Biochemist: What surface of the target does this minibinder cover?

Structural biologist: A helical patch of hydrophobic and polar side chains, flanked by charges, on a bacterial polymer biosynthesis protein of the WecB/TagA/CpsF family. Every structure and change in binding here is computed, not measured.

Biochemist: The target sequence is: MTGTPERALAARARDFLELHERIQCIGDARAQEALLEQLQHPARPFIVSFVNAHAANLGWNTPAMLESLLRSDLLLRDGIGVKLGLQAFGHTPGLNMNGTDFIPRIARAYRGRRAALFGTKPPWLDTARRKLEDEGLVVVACHDGFAPAETYLALAAETKPELIVLAMGMPKQEDIAVRLRERLSHPVLIVNGGAILDFLGGKVTRAPSWLRTLGLEWTYRLYLEPQRLARRYLLGIPVFFSHVAVTRLVDPQTSKGQKGSP

The starting binder is: GTEEKLKALEKEIAAVTQMYDVLKENLLFMARILMRRAMANPGGPGAKKKLITARINLKLYEIVKAEQKQFSKEAKEAVEAVKAQ

What do the binder edits Glu12Met, Tyr20Trp and Phe71Ala do?

Structural biologist: Predicted affinity falls sharply. Originally, Glu12 grazes target Leu229, while Tyr20 on the binder's first helix hydrogen-bonds to target Arg231 and Phe71 on the second rests against it. Disturbing that pair may be costly, but the mutant cannot be placed reliably.

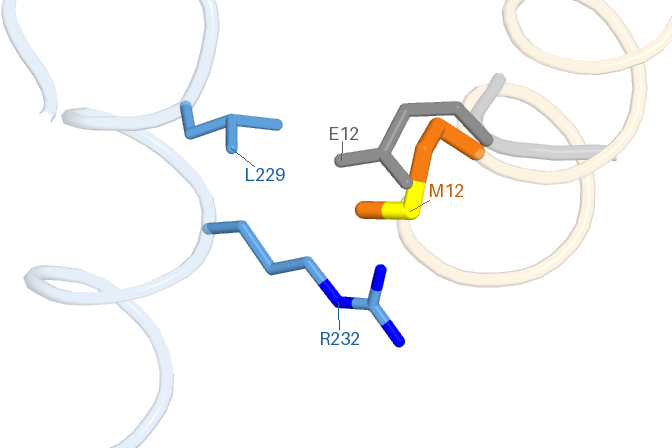
Glu12Met overlaid on the starting pose, with the old side chain gray, the new orange, and target Leu229 and Arg232 blue. Here and below, any dashes link polar atoms that lie close in one sampled model; the text counts only contacts that most of the models share.

Biochemist: What about Val16Gln with Met19Tyr?

Structural biologist: Predicted binding is about the same, so the start remains the current lead. The pose changes, with position 16 leaving target Arg231 and position 19 leaving target Arg232 and Leu235. These losses don't explain the tie.

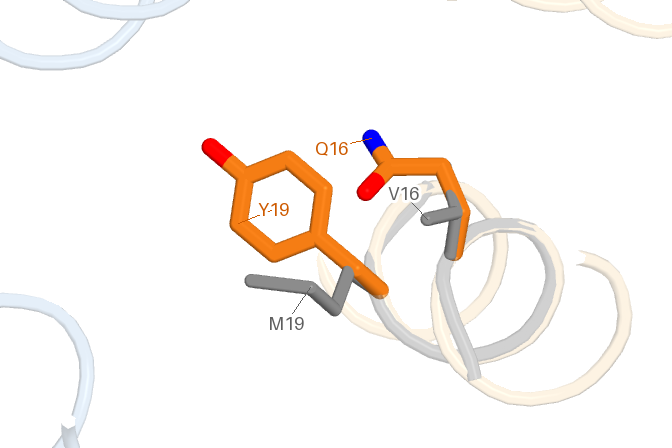
Val16Gln and Met19Tyr, with the old binder overlaid on the new pose.

Biochemist: And Gln18Ser, Glu25Val and Arg36Leu?

Structural biologist: The modelled interaction gets much weaker, with no dependable pose. Gln18 normally touches target Asn61, while Glu25 and Arg36 form salt bridges with target Arg12 and Glu6, which uncharged replacements cannot do.

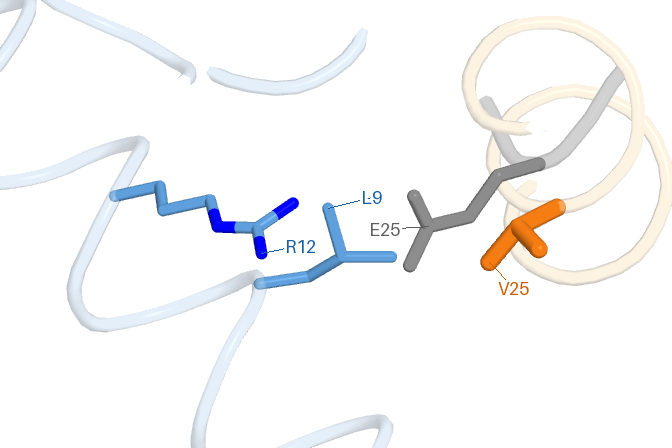
Glu25Val on the earlier pose, near target Leu9 and Arg12.

Biochemist: How do Val16Tyr, Met19Phe and Met30Leu fare?

Structural biologist: Predicted affinity is far lower, and the placement uncertain. In the current lead, flexible Met30 lies against target Ala245, Val246 and Leu249. Leucine may fit less well, though either new ring could also be responsible.

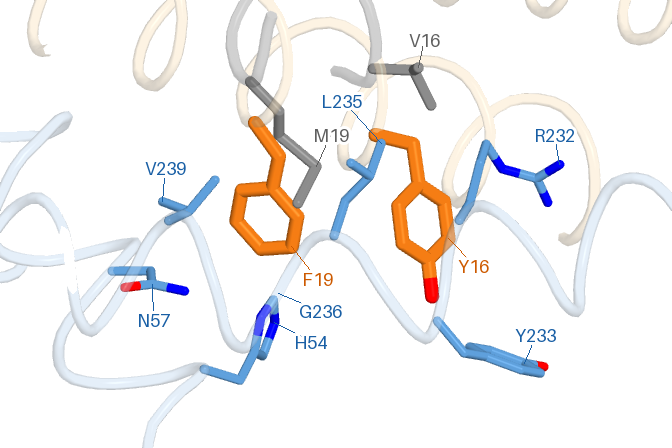
Val16Tyr and Met19Phe near target Arg232, Leu235 and Val239.

Biochemist: What of Met19Ile, Tyr20Met and Phe29Leu?

Structural biologist: This mutant is expected to be a much weaker binder, with no clear pose. It lacks the hydroxyl of Tyr20, the hydrogen-bond partner of target Arg231, and the Phe29 ring that covers target Glu6, Leu9, Val246 and Val250.

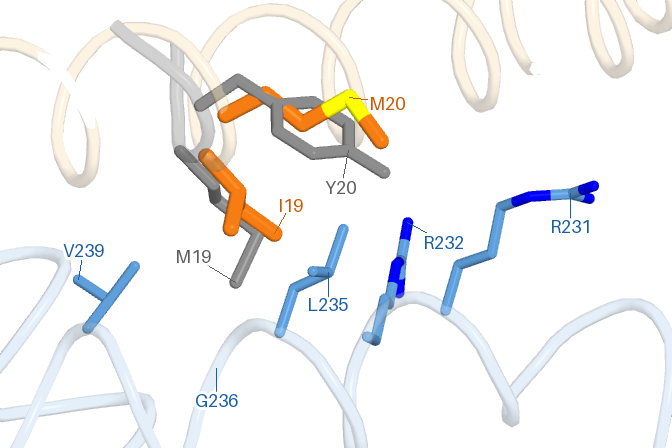
Met19Ile and Tyr20Met near target Arg231, Arg232 and Leu235.

Biochemist: And Lys48Pro with Phe71Tyr?

Structural biologist: Predicted affinity rises, making this the current lead. Position 48 has no lasting target contact either way. Tyr71 rests against target Arg231 as phenylalanine does, a pairing that suits arginine's flat charged group, while binder Val16 loses that contact. The contacts leave the gain unexplained.

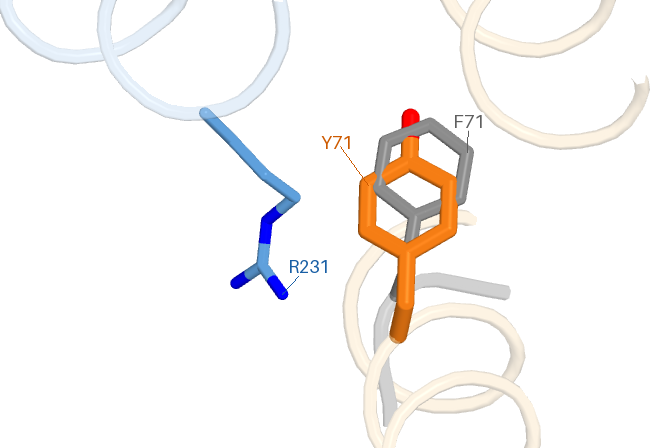
Phe71Tyr beside target Arg231.

Biochemist: What happens with Met19Ile and Asn26His?

Structural biologist: Predicted binding is far weaker, and no pose is trustworthy. Asn26 hydrogen-bonds to target Ser242 and His243 in the middle of the site. A bulkier histidine may miss that geometry, though Met19Ile may contribute too.

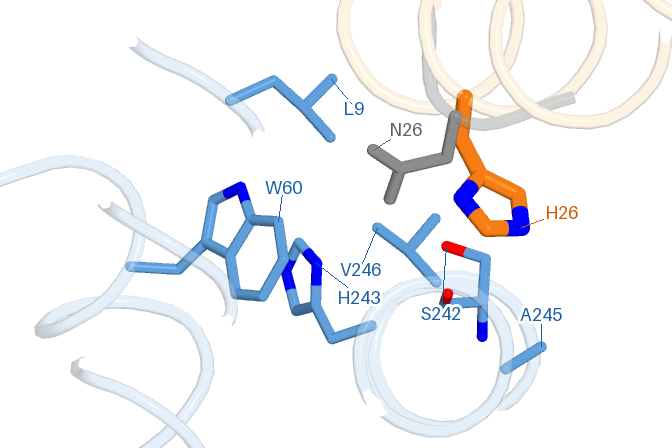
Asn26His on the earlier pose, near target Ser242, His243 and Val246.

Biochemist: How about Glu25Ala and Ile33Glu?

Structural biologist: Predicted affinity is lower. Position 25 no longer reaches target Leu9. Position 33 still touches target Leu249, as binder Arg37's packing now does, but brings a negative charge near target Glu6. Binder Arg36's salt bridge to that glutamate disappears, so repulsion is plausible.

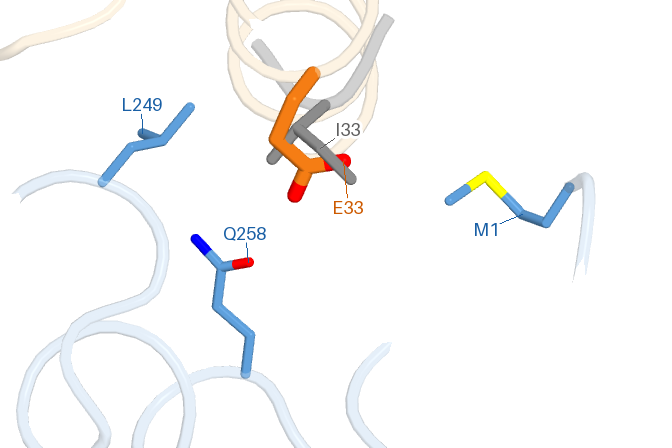
Ile33Glu near target Met1, Leu249 and Gln258.

Biochemist: And Val22Thr with Glu67Asp?

Structural biologist: The modelled interaction gets stronger, and both edits carry forward. Val22 only brushes the target, whereas similarly sized threonine hydrogen-bonds to target Asn61. The shorter Asp67 turns a marginal contact with target Arg231 into a salt bridge. Either could account for the gain.

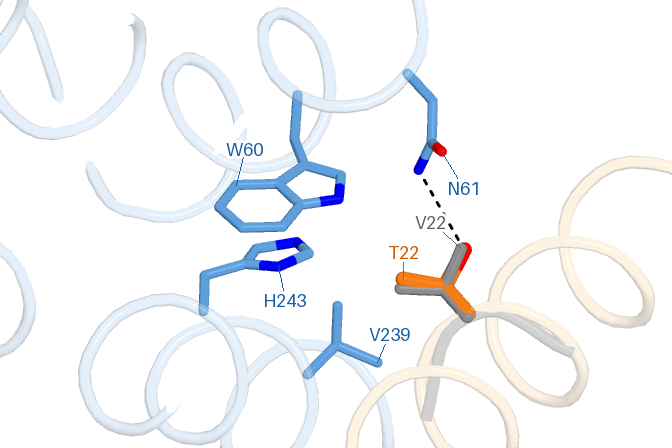
Val22Thr near target Trp60, Asn61, Val239 and His243.

Biochemist: What do Asn26Ser and Met30Tyr do?

Structural biologist: Predicted affinity falls steeply, leaving the pose unresolved. Serine may be too short to bridge target Ser242 and His243, and tyrosine too bulky for methionine's place beside target Ala245.

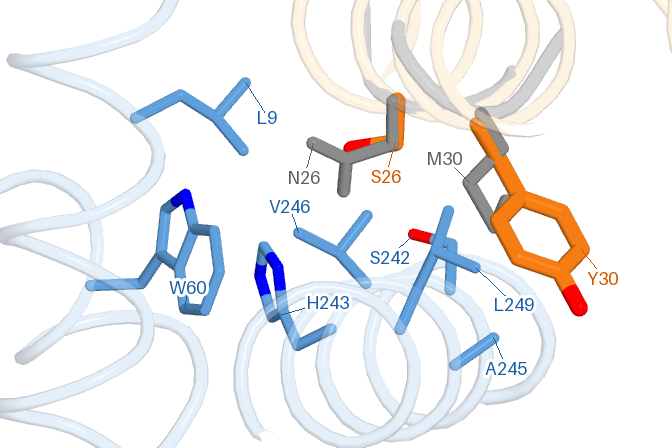
Asn26Ser and Met30Tyr on the earlier pose, near target Ser242, His243 and Leu249.

Biochemist: And Thr22Tyr, Asn26Val and Met30Trp?

Structural biologist: Predicted binding is much weaker. Two small hydrogen-bonding side chains go and two large rings arrive. Crowding is possible, but there is no reliable pose to show it.

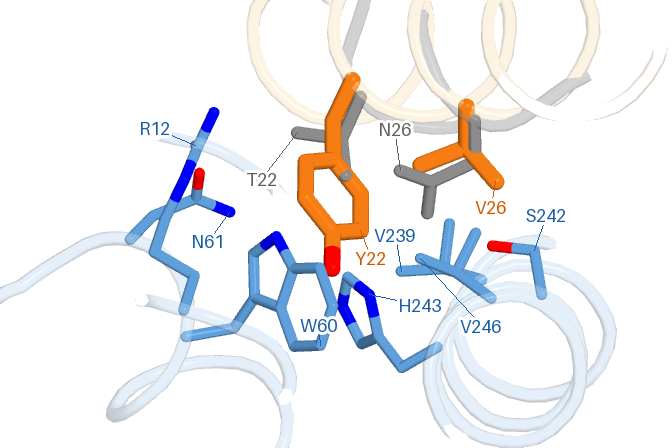
Thr22Tyr and Asn26Val on the earlier pose, near target Asn61, Ser242 and His243.

Biochemist: What about Met19Tyr, Asn26Gly and Asp67Lys?

Structural biologist: The modelled interaction gets far weaker, without a settled placement. Glycine removes Asn26's hydrogen-bonding amide, and lysine puts a positive charge where Asp67 pairs with target Arg231. Both probably hurt.

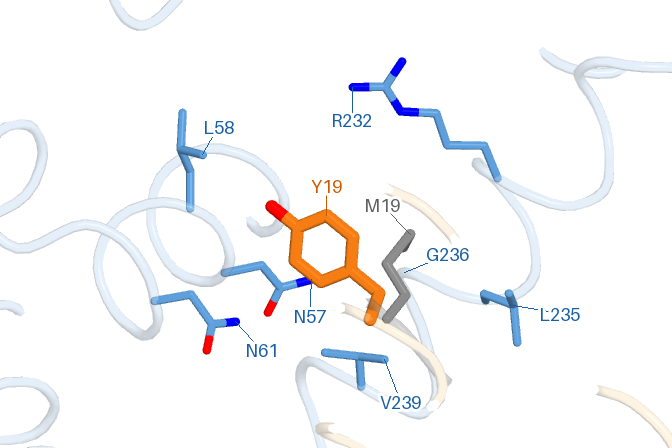
Met19Tyr on the earlier pose, near target Arg232, Leu235 and Val239.

Biochemist: How do Leu23Ile and Arg37Ile fare?

Structural biologist: Predicted affinity is much lower, and the pose doubtful. Leu23 sits against target Pro238 and Val239, where different branching may fit poorly. Arg37 hydrogen-bonds to the backbone of target Leu249, which isoleucine's side chain cannot do.

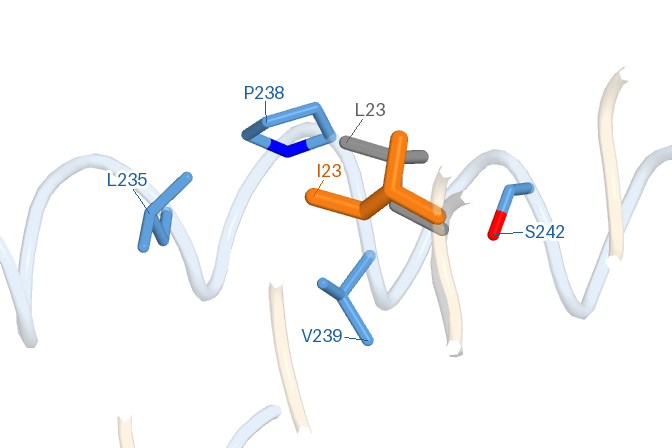
Leu23Ile on the earlier pose, near target Pro238 and Val239.

Biochemist: And Tyr20Asp with Phe29Tyr?

Structural biologist: This mutant is expected to be a weaker binder. Tyr29 keeps phenylalanine's contacts. Asp20 gains a salt bridge to target Arg231 but gives up tyrosine's packing there and against target Leu235. Elsewhere in the binder, Val16 regains contact with that arginine, Glu74 loses its bridge to it, and Glu12 leaves target Leu229. Another charge may be a poor substitute for the ring.

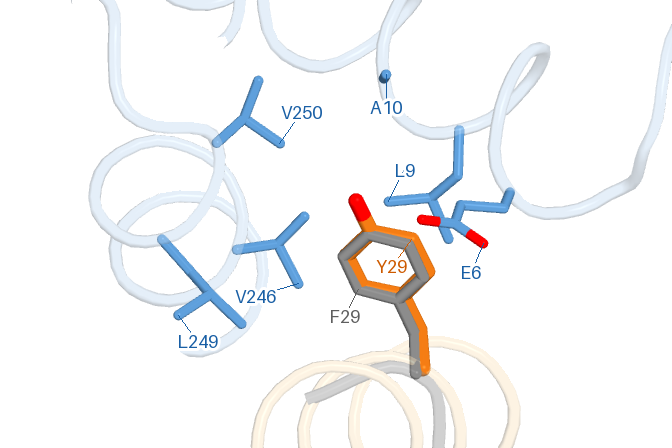
Phe29Tyr near target Glu6, Leu9, Val246 and Val250.

Biochemist: What of Met19Asp and Phe29Val?

Structural biologist: Predicted affinity is essentially unchanged, and neither edit is kept. Position 19 trades target Arg232 for Val239 while keeping Leu235, and Val29 retains only target Leu9. Binder Glu12 and Glu25 also lose salt bridges. The contacts don't explain this tolerance.

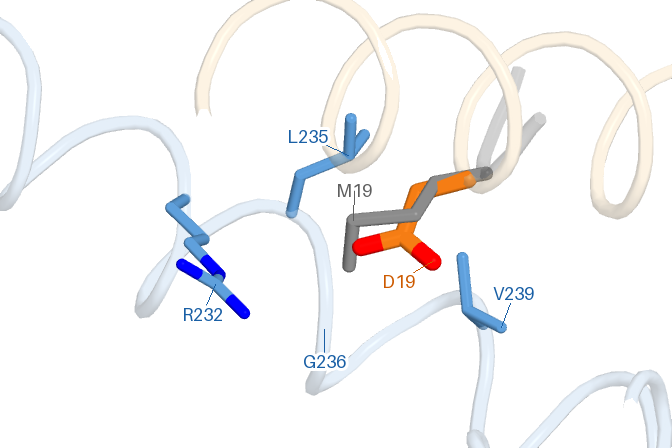
Met19Asp near target Arg232, Leu235 and Val239.

Biochemist: And Met19Leu, Ile33Val and Met35Gln?

Structural biologist: Predicted binding is stronger, so this becomes the current lead. Leu19 keeps target Arg232 and Leu235 and adds Val239. Val33 still meets target Leu249, and position 35 has no stable contact before or after. Leucine's wider hydrophobic contact may help, though its effect isn't isolated.

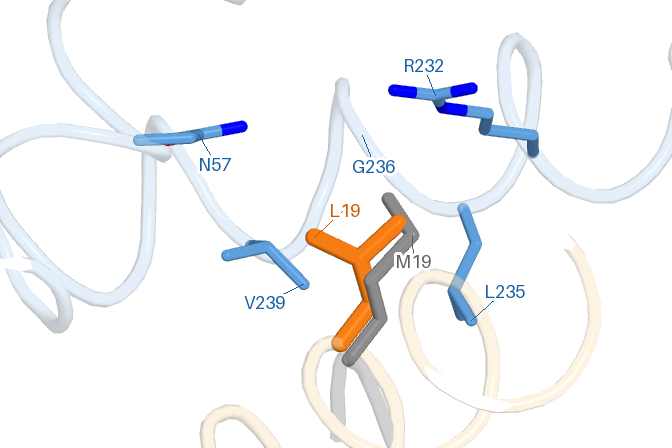
Met19Leu near target Arg232, Leu235 and Val239.

Biochemist: What about Leu19Ile, Arg32Trp and Asp67Gln?

Structural biologist: Predicted affinity falls a long way. Ile19 keeps leucine's partners, and position 32 still has no steady one. Neutral Gln67 loses the salt bridge to target Arg231, a plausible cause. Binder Tyr20 also stops packing there, while binder Glu12 loses its bridge to target Arg232 and binder Val16 its contact.

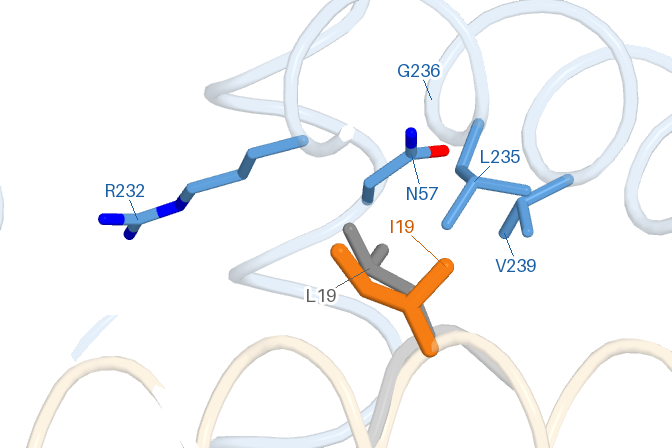
Leu19Ile near target Arg232, Leu235 and Val239.

Biochemist: Which design is best overall?

Structural biologist: The one carrying Met19Leu, Val22Thr, Ile33Val, Met35Gln, Lys48Pro, Glu67Asp and Phe71Tyr. Its predicted affinity is far higher than the start's, with a confidently modelled interface.

Its sequence is: GTEEKLKALEKEIAAVTQLYDTLKENLLFMARVLQRRAMANPGGPGAPKKLITARINLKLYEIVKADQKQYSKEAKEAVEAVKAQ

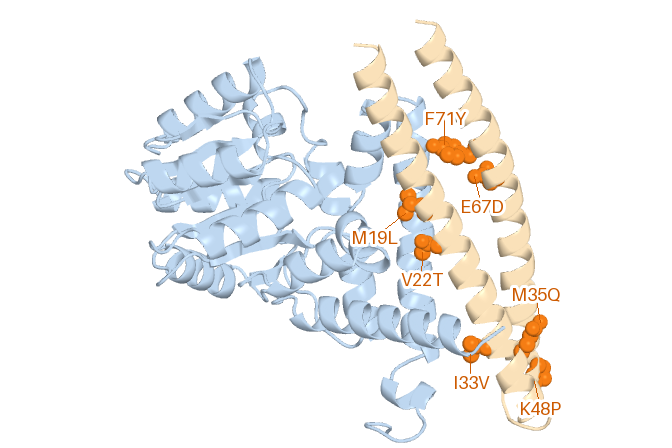
The final complex, with the target pale blue, the binder pale orange and changed side chains as orange spheres.

Biochemist: So what does this target want from a binder?

Structural biologist: The predictions favor a helix laying Leu19, Leu23, Met30, Val33 and Leu34 along the hydrophobic strip from target Leu235 to Leu249, with small polar Thr22 and Asn26 hydrogen-bonding to target Asn61, Ser242 and His243. Around target Arg231, they favor binder aromatics at 20 and 71 and acids at 67 and 74. Binder Glu12, Glu25 and Arg36 supply complementary charges, and Arg37 reaches the target backbone. Positions 19 and 29 show some latitude.

Because the edits come in groups, individual preferences are inferences. Still, every mutant replacing Asn26 or Met30 has far weaker predicted binding. The predictions also argue against placing an acid near target Glu6 or removing the negative charge at binder position 67.